Side-chain choices in a nanobody against the AbiEi antitoxin

How can one binder cover exposed aromatic rings and also satisfy the charged groups beside them? The rings call for close nonpolar packing, whereas the charges need polar partners to replace any water they lose. This is the problem posed by a patch of loop, helix and strand on the target, a bacterial AbiEi antitoxin and transcriptional regulator from a type IV toxin-antitoxin system.

Target sequence: MLVRELITAMDRWDKAGIWAYSLNTLRLLFPENERAMLKALARHERAGLITHVARGLYVNPRARSMPPDALNALVPFLRPWDFNYLSLESALSEAGWISQIPSRLTMMTTGRSQTFETPYGTLEFVHTAQRPDKLRSDLIFDARRELAVATPARALRDLKRVGRNLDLVTLHGNQNAPTHTH

Starting nanobody (VHH), 125 residues: EVQLVESGGRLVRTGGSLRLSCAASGYDFWTYAMGWFRQAPGKEREVVAAASLSGATAWYADSVKGRFTISRDNAKNTVYLQMNSLKPEDTAVYYCARLPPGDSPNPFPDSADYWGQGTQVTVSS

The two are predicted to dock like this:
Amino acid sequence: MLVRELITAMDRWDKAGIWAYSLNTLRLLFPENERAMLKALARHERAGLITHVARGLYVNPRARSMPPDALNALVPFLRPWDFNYLSLESALSEAGWISQIPSRLTMMTTGRSQTFETPYGTLEFVHTAQRPDKLRSDLIFDARRELAVATPARALRDLKRVGRNLDLVTLHGNQNAPTHTH
Amino acid sequence: EVQLVESGGRLVRTGGSLRLSCAASGYDFWTYAMGWFRQAPGKEREVVAAASLSGATAWYADSVKGRFTISRDNAKNTVYLQMNSLKPEDTAVYYCARLPPGDSPNPFPDSADYWGQGTQVTVSS
Repeated sequence: MLVRELITAMDRWDKAGIWAYSLNTLRLLFPENERAMLKALARHERAGLITHVARGLYVNPRARSMPPDALNALVPFLRPWDFNYLSLESALSEAGWISQIPSRLTMMTTGRSQTFETPYGTLEFVHTAQRPDKLRSDLIFDARRELAVATPARALRDLKRVGRNLDLVTLHGNQNAPTHTH
Repeated sequence: EVQLVESGGRLVRTGGSLRLSCAASGYDFWTYAMGWFRQAPGKEREVVAAASLSGATAWYADSVKGRFTISRDNAKNTVYLQMNSLKPEDTAVYYCARLPPGDSPNPFPDSADYWGQGTQVTVSS
């Protein structure tokens, strides 16, 4: 596709609230073979017109419809078929149980564990075998972010299971810091 | 109790359009993917389309790509199937189904854990 075709389409999609695109969606909308599509997307990415976030996932970096917290908003596009919730260090930090601001967004997922390095930050998914219906009371839906968030107690249980950074849990929480901290 | 109730199936002409709806209740709708399946007389049930948990991503069988669009409204607990350019071979009972997490990107009939009763779509020549 030409630059003007892509910008026109992205501006139209932005008005409809659509700021992220799969490669498959782009292939259906532009009459190009896959090789030509990938070459065109690479050119436009180098020009800053479209941003490659992960394999097969692109965003309009100028979209007004993109939420302010872009990294949180990428979760349903990176793991569309899995149930995901904010937990571990990120959820504990938001609740004041960890004083430090984590360098990454930490999620539990029903899918495989994986870390995504994106232009908007690092997103870590850690596998859980627990089903959504069994987690219901441990999660609060954040309507602003459209994201499930673990209660501090759930986030701590998840962190203990992962077995890391327990020494960061501080006096603000409903529980004492781990015994290996002083 | 999980309940899925399809509606909108009817007789339409070849080339016509039809929208199916499926109302879900009894669970947190946004926590599961949703699919549309169909079964024609004498055939096995097949996946038609699936919508991701948020509805931001969709999967389509090759036979319906470009003609059918799945969507969902998580505020209304409803999933839709817009069917355009209908053909006689689209004649089937269409089922709404709930898809457990981790069944992506290729949902298949044996993965669904709850089914609706189905709605008949008939495409006349």

All structures and binding changes here are computed, not measured. Numbering runs sequentially along each chain and follows no antibody scheme. Every substitution is in the binder, whose binding loops are CDR1, CDR2 and CDR3. Each mutant is made from and compared with the baseline, the best design so far.

1. Ala51Ile enlarges a CDR2 residue that only grazes target Trp81. After this substitution, the binder is predicted to bind as before, and the baseline stands. Isoleucine also just brushes Trp81, so its extra carbons probably bury little target surface.

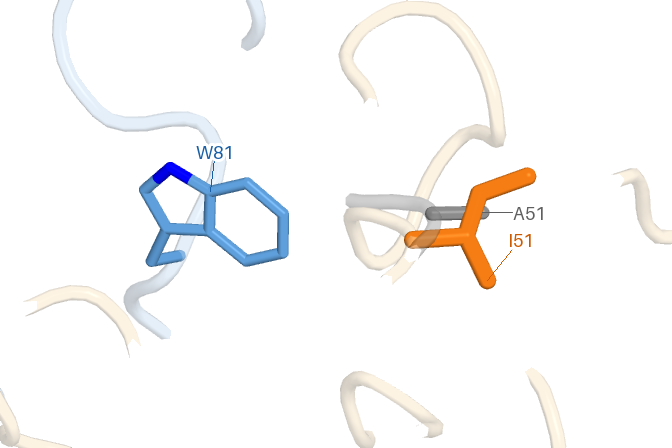
Ala51Ile beside target Trp81, with the old side chain gray, the new one orange and target residues blue, as in all close-ups. Only one of the repeated predictions is pictured each time, with dashes for its possible hydrogen bonds; the text follows the consensus of the predictions, so the two can differ.

2. Ala56Leu lengthens a CDR2 side chain that rests against target Phe77. The mutant is expected to show stronger binding and becomes the baseline. Leucine keeps Phe77 and also reaches target Pro76, probably covering a nonpolar stretch of helix that a methyl group cannot span.

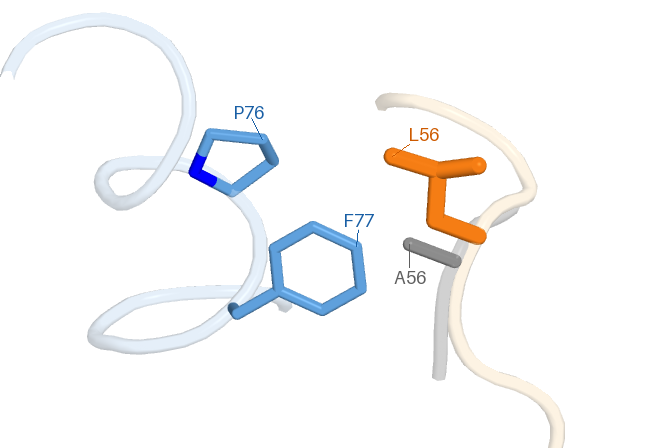
Ala56Leu with target Pro76 and Phe77.

3. Tyr32Arg replaces a CDR1 ring that lies against target Pro132 and Asp133 and hydrogen-bonds to the latter. In silico, this should lower affinity, so tyrosine stays. Arginine hardly reaches either residue, and binder Arg98 loses its salt bridge to Asp133. An opposite charge near the aspartate is apparently no substitute for a well-seated ring.

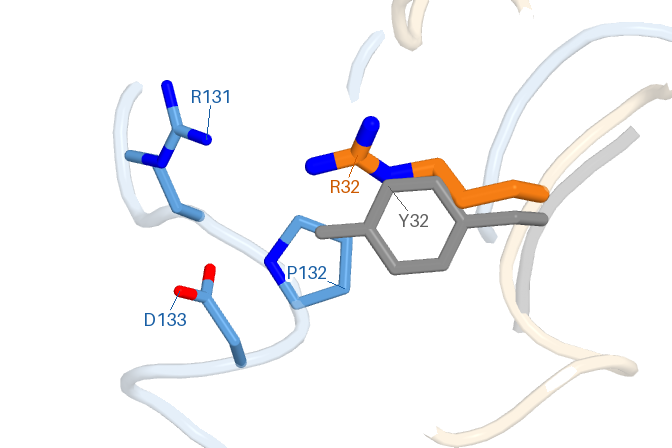
Tyr32Arg with target Arg131, Pro132 and Asp133.

4. Leu53Trp + Pro105Met alters two loops. In CDR2, Leu53 contacts target Trp81, Asp82 and Phe83 and shares a backbone hydrogen bond with Pro80; in CDR3, Pro105 lies against Trp81. The prediction is that the pair greatly weakens the interaction, and neither is kept. The binder shifts position, with Trp53 meeting target Phe141, Glu146 and Leu147, and Met105 skimming target Gly17 and Ile18. The larger side chains may not fit the original arrangement, though their effects cannot be separated.

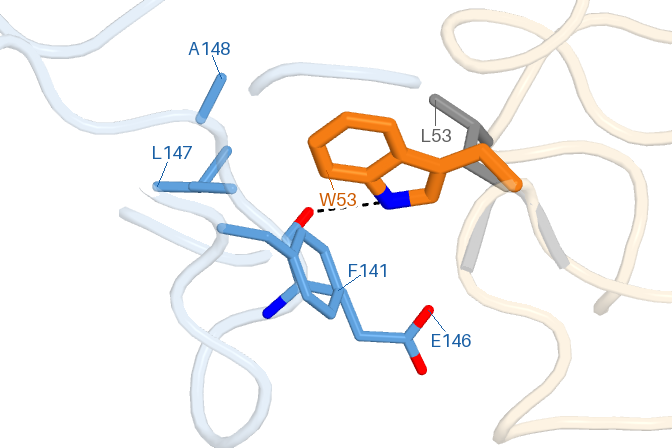
Leu53Trp with target Phe141, Glu146, Leu147 and Ala148, the old binder laid onto the new pose.

5. Trp59Met removes a CDR2 ring that packs against target Trp81. The mutant is expected to fall short of the baseline in binding and is set aside. Methionine makes only glancing contact with Trp81, and the salt bridge from binder Arg98 to target Asp133 disappears. A thin, flexible chain probably covers the target's indole less well than another indole does.

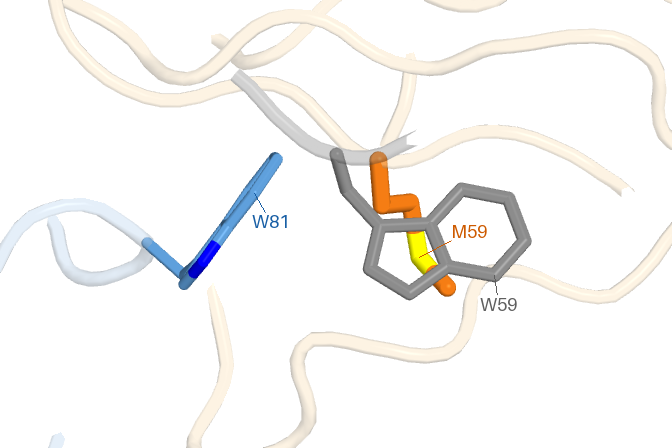
Trp59Met with target Trp81.

6. Thr31Phe puts a ring where CDR1 touches target Phe83 and Pro132. The computed verdict is detrimental, so threonine remains. Phenylalanine keeps both partners, but binder Tyr32 loses its packing on target Pro132 and Asp133, and binder Arg98 its salt bridge. The added bulk seems to unseat its neighbours.

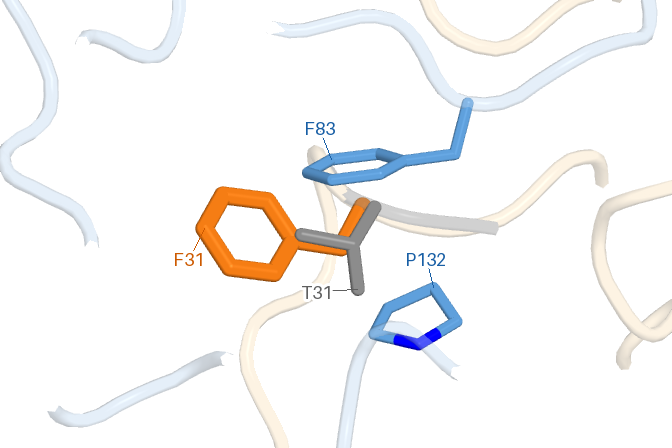
Thr31Phe with target Phe83 and Pro132.

7. Trp59Ile offers target Trp81 a branched aliphatic partner in place of the CDR2 indole. Afterwards, the binder is predicted to bind more loosely, and Trp59 stays. Isoleucine still contacts Trp81. Taken with the methionine result, this suggests that the position needs a broad aromatic surface, beyond simple hydrophobicity.

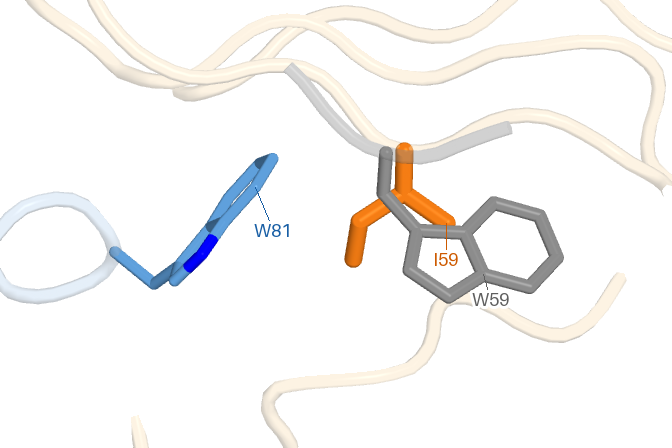
Trp59Ile with target Trp81.

8. Arg98Glu reverses a CDR3 charge that pairs with target Asp133 but also lies near the positive target Arg131. The mutant is expected to show much weaker binding and is dropped. Glutamate finds no lasting partner, and binder Tyr32 loses its hydrogen bond to Asp133 and its packing on target Pro132. The salt bridge apparently outweighs any repulsion between the arginines.

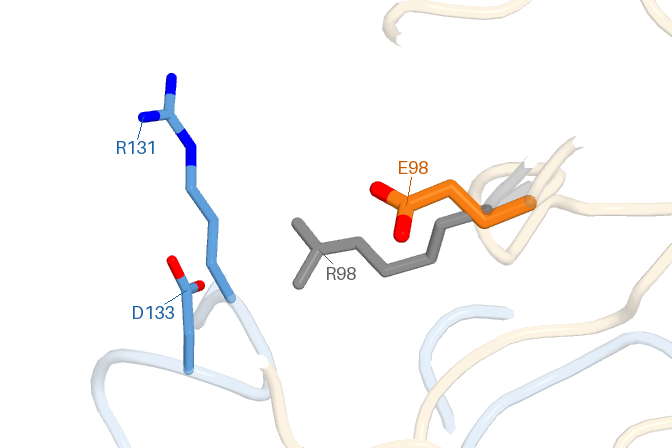
Arg98Glu with target Arg131 and Asp133.

9. Ala51Trp places the largest side chain at the CDR2 position that skims target Trp81. In silico, this should sharply lower affinity, so alanine is retained. No reliable bound arrangement emerges, which leaves no contacts to interpret. Since isoleucine is tolerated, the indole may exceed the available room and distort the loop.

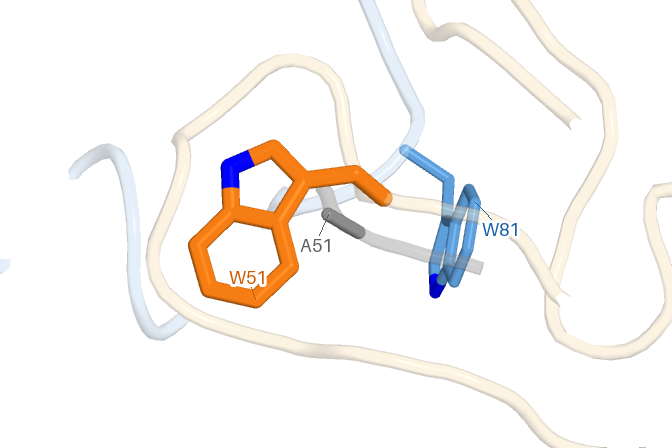
Ala51Trp with target Trp81.

10. Ala33Pro changes a CDR1 residue that sits against target Trp81. The key prediction is that it strengthens the interaction, and it joins the baseline. Proline keeps the Trp81 contact, while CDR3 engages target Asp82 through packing by Pro101 and hydrogen bonds from the backbones of Gly102 and Asp103. Proline restricts backbone rotation and may thereby help the adjacent loop settle onto the target.

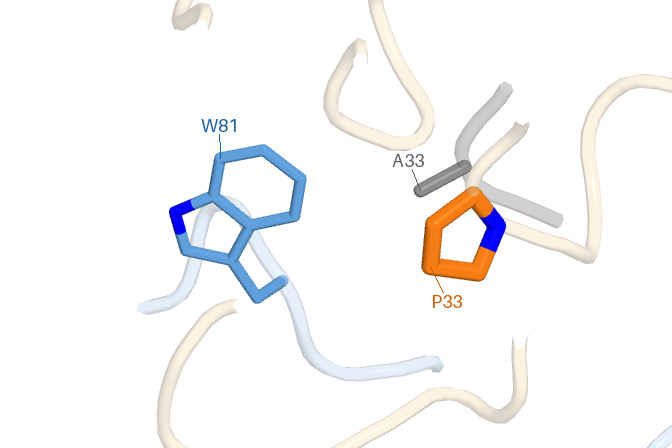
Ala33Pro with target Trp81.

11. Ser52Tyr + Pro105Leu replaces a CDR2 serine tucked against target Pro80 and Trp81, together with the CDR3 proline on Trp81. Given both, the mutant is expected to fall far short of the baseline in binding, and it is discarded. Its placement on the target is too uncertain to assign contacts. Crowding around Trp81 and a loss of CDR3 rigidity are both plausible, but neither substitution can be singled out.

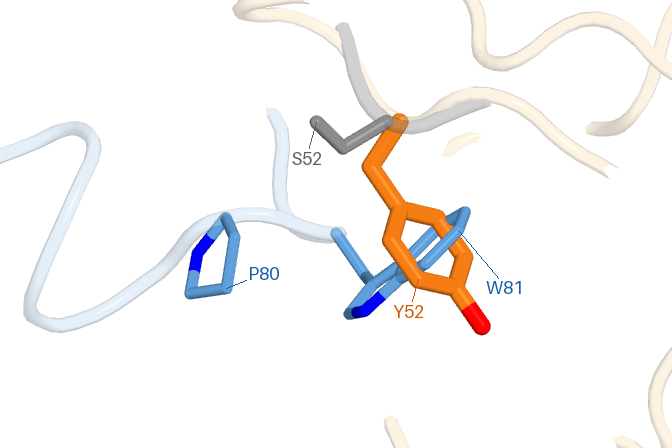
Ser52Tyr with target Pro80 and Trp81, the mutant laid onto the earlier design's pose.

12. Leu53Pro changes the CDR2 residue that spans target Trp81, Asp82 and Phe83 and bonds to the backbone of Pro80. The computed verdict is inconsequential, and leucine stays. Proline, which has no amide hydrogen, loses the backbone bond and retains only Trp81. The contacts do not explain why these losses cost so little.

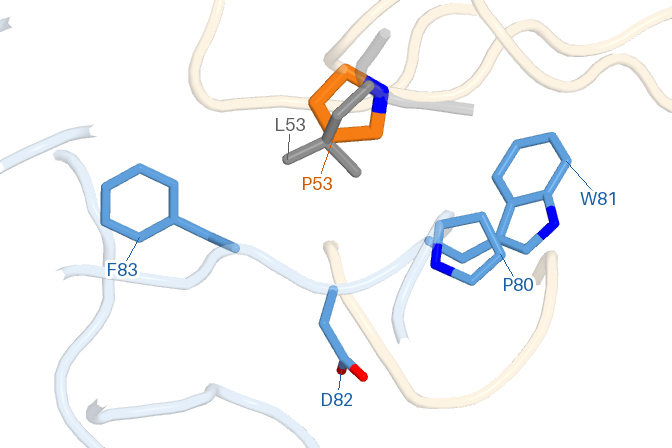
Leu53Pro with target Pro80, Trp81, Asp82 and Phe83.

13. Gly102Ser adds a side chain where the CDR3 backbone hydrogen-bonds to the backbone of target Trp81 and Asp82. After the change, the binder is predicted to bind as before, leaving the baseline unchanged. Serine preserves these bonds, presumably because they need only main-chain atoms and a small side chain does not obstruct them.

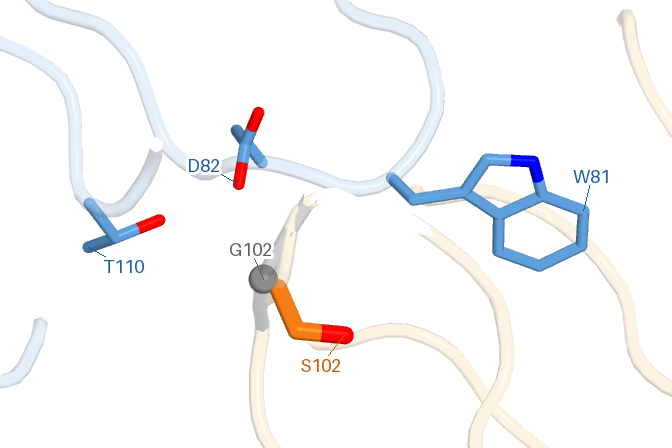
Gly102Ser with target Trp81, Asp82 and Thr110.

14. Arg98Leu removes the CDR3 charge that pairs with target Asp133 near target Arg131. This mutant is expected to show far weaker binding, so arginine remains. Leucine makes no persistent contact, and binder Tyr32 loses its hold on target Pro132 and Asp133. Because neutral and acidic replacements both fare badly, the likely cause is the loss of arginine's salt bridge and its support for Tyr32.

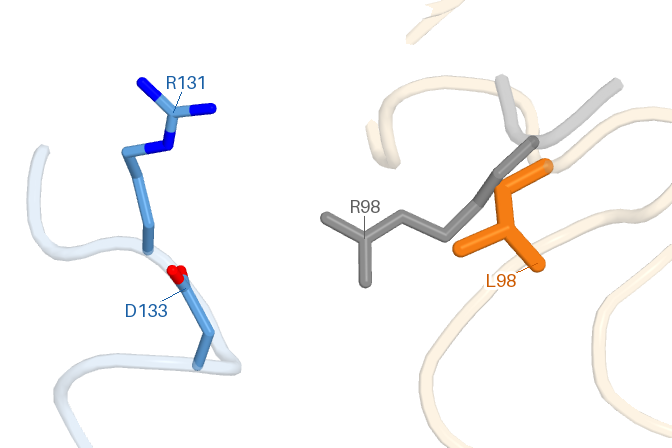
Arg98Leu with target Arg131 and Asp133.

15. Asp28Thr neutralizes a CDR1 residue that lies against target Arg136 and forms a salt bridge with it. In silico, this should lower affinity greatly, and aspartate is kept. Threonine scarcely meets Arg136; binder Thr31 also leaves target Pro132, and binder Gly102 loses its bond to the backbone of target Asp82. The ion pair probably anchors this side of the interface in a way that a hydroxyl cannot.

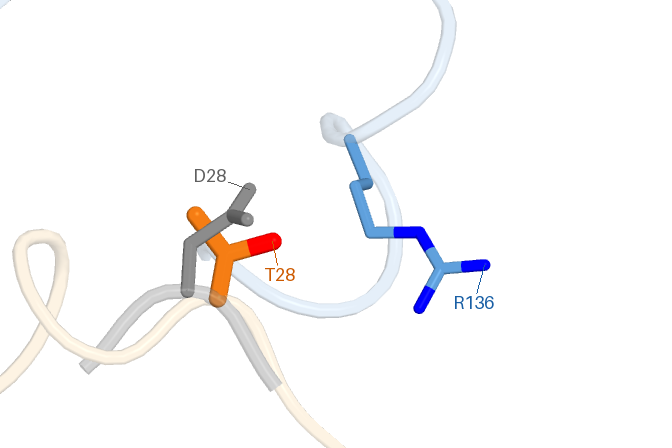
Asp28Thr with target Arg136.

16. Trp30Tyr + Pro107Phe changes a CDR1 ring that contacts target Phe83, Phe141 and Ala148, and a CDR3 proline with no consistent target partner. The prediction is that the pair strengthens the interaction, and both enter the baseline. Tyr30 keeps Phe141 and Ala148 but gives up Phe83, while Phe107 reaches target Trp81. Fuller enclosure of Trp81 is a plausible reason, although neither substitution is tested alone.

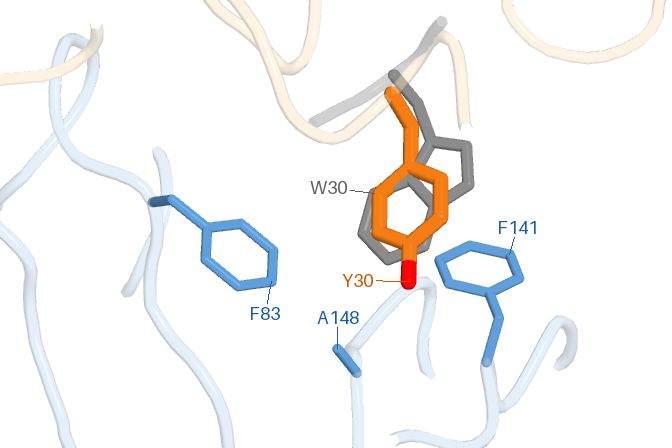
Trp30Tyr with target Phe83, Phe141 and Ala148.

17. Gly26Val adds a branched side chain where CDR1 lightly brushes target Arg136. The mutant is expected to fall short of the baseline in binding and is not carried forward. Valine has no stable target contact; binder Tyr27 now meets Arg136, and binder Thr31 loses target Pro132. The loop may rely on backbone angles that glycine adopts more easily.

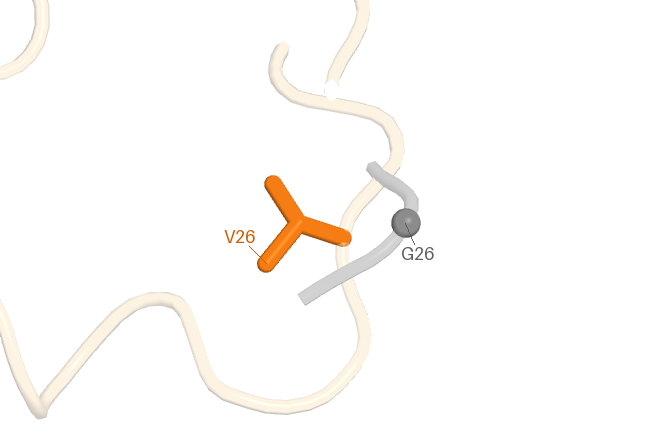
Gly26Val, with no target residue near enough to be drawn.

18. Thr57Leu makes a CDR2 residue on target Pro80 and Trp81 larger and less polar. The computed verdict is neutral, so the baseline keeps threonine. Leucine holds Pro80 but loses Trp81, which suggests some latitude at this position.

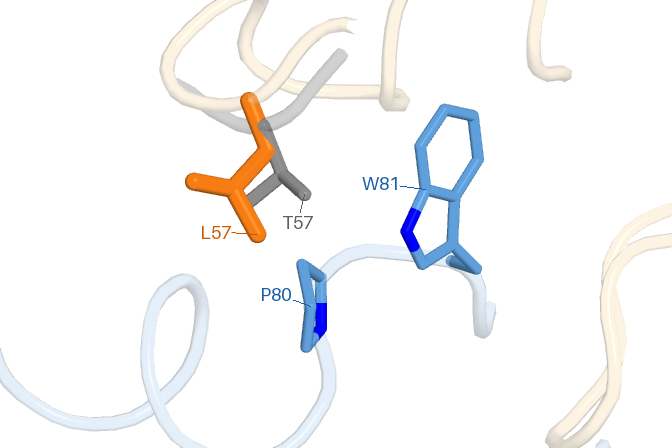
Thr57Leu with target Pro80 and Trp81.

The best design overall is mutant 16, which carries Trp30Tyr + Ala33Pro + Ala56Leu + Pro107Phe. It is predicted to bind far better than the start, and its interface is modelled with confidence.

Final sequence: EVQLVESGGRLVRTGGSLRLSCAASGYDFYTYPMGWFRQAPGKEREVVAAASLSGLTAWYADSVKGRFTISRDNAKNTVYLQMNSLKPEDTAVYYCARLPPGDSPNFFPDSADYWGQGTQVTVSS

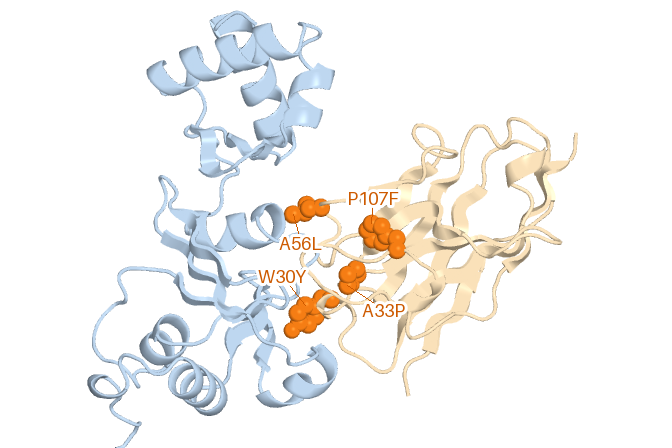
The whole final complex, with the target pale blue, the binder pale orange and the side chains that differ from the start as orange spheres.

The predictions favor a binder that surrounds target Trp81 with rings. These include tryptophan at binder position 59 and proline at 33, with Phe107 favored in combination with Tyr30, which covers target Phe141 and Ala148. Leucine at 56 extends the nonpolar surface to target Pro76 and Phe77. On the charged side, the predictions favor an acid at binder position 28 for target Arg136, arginine at 98 for target Asp133, and tyrosine at 32 against target Pro132 and Asp133.

They disfavor removing either charge, placing arginine at 32, using an aliphatic chain at 59, or adding bulk in the form of Val26, Phe31 or Trp51. Binder Pro105 is prudent to keep, although it is only ever replaced alongside a bulky substitution at 52 or 53. Ile51, Pro53, Leu57 and Ser102 are each tolerated in the binder but bring no predicted gain.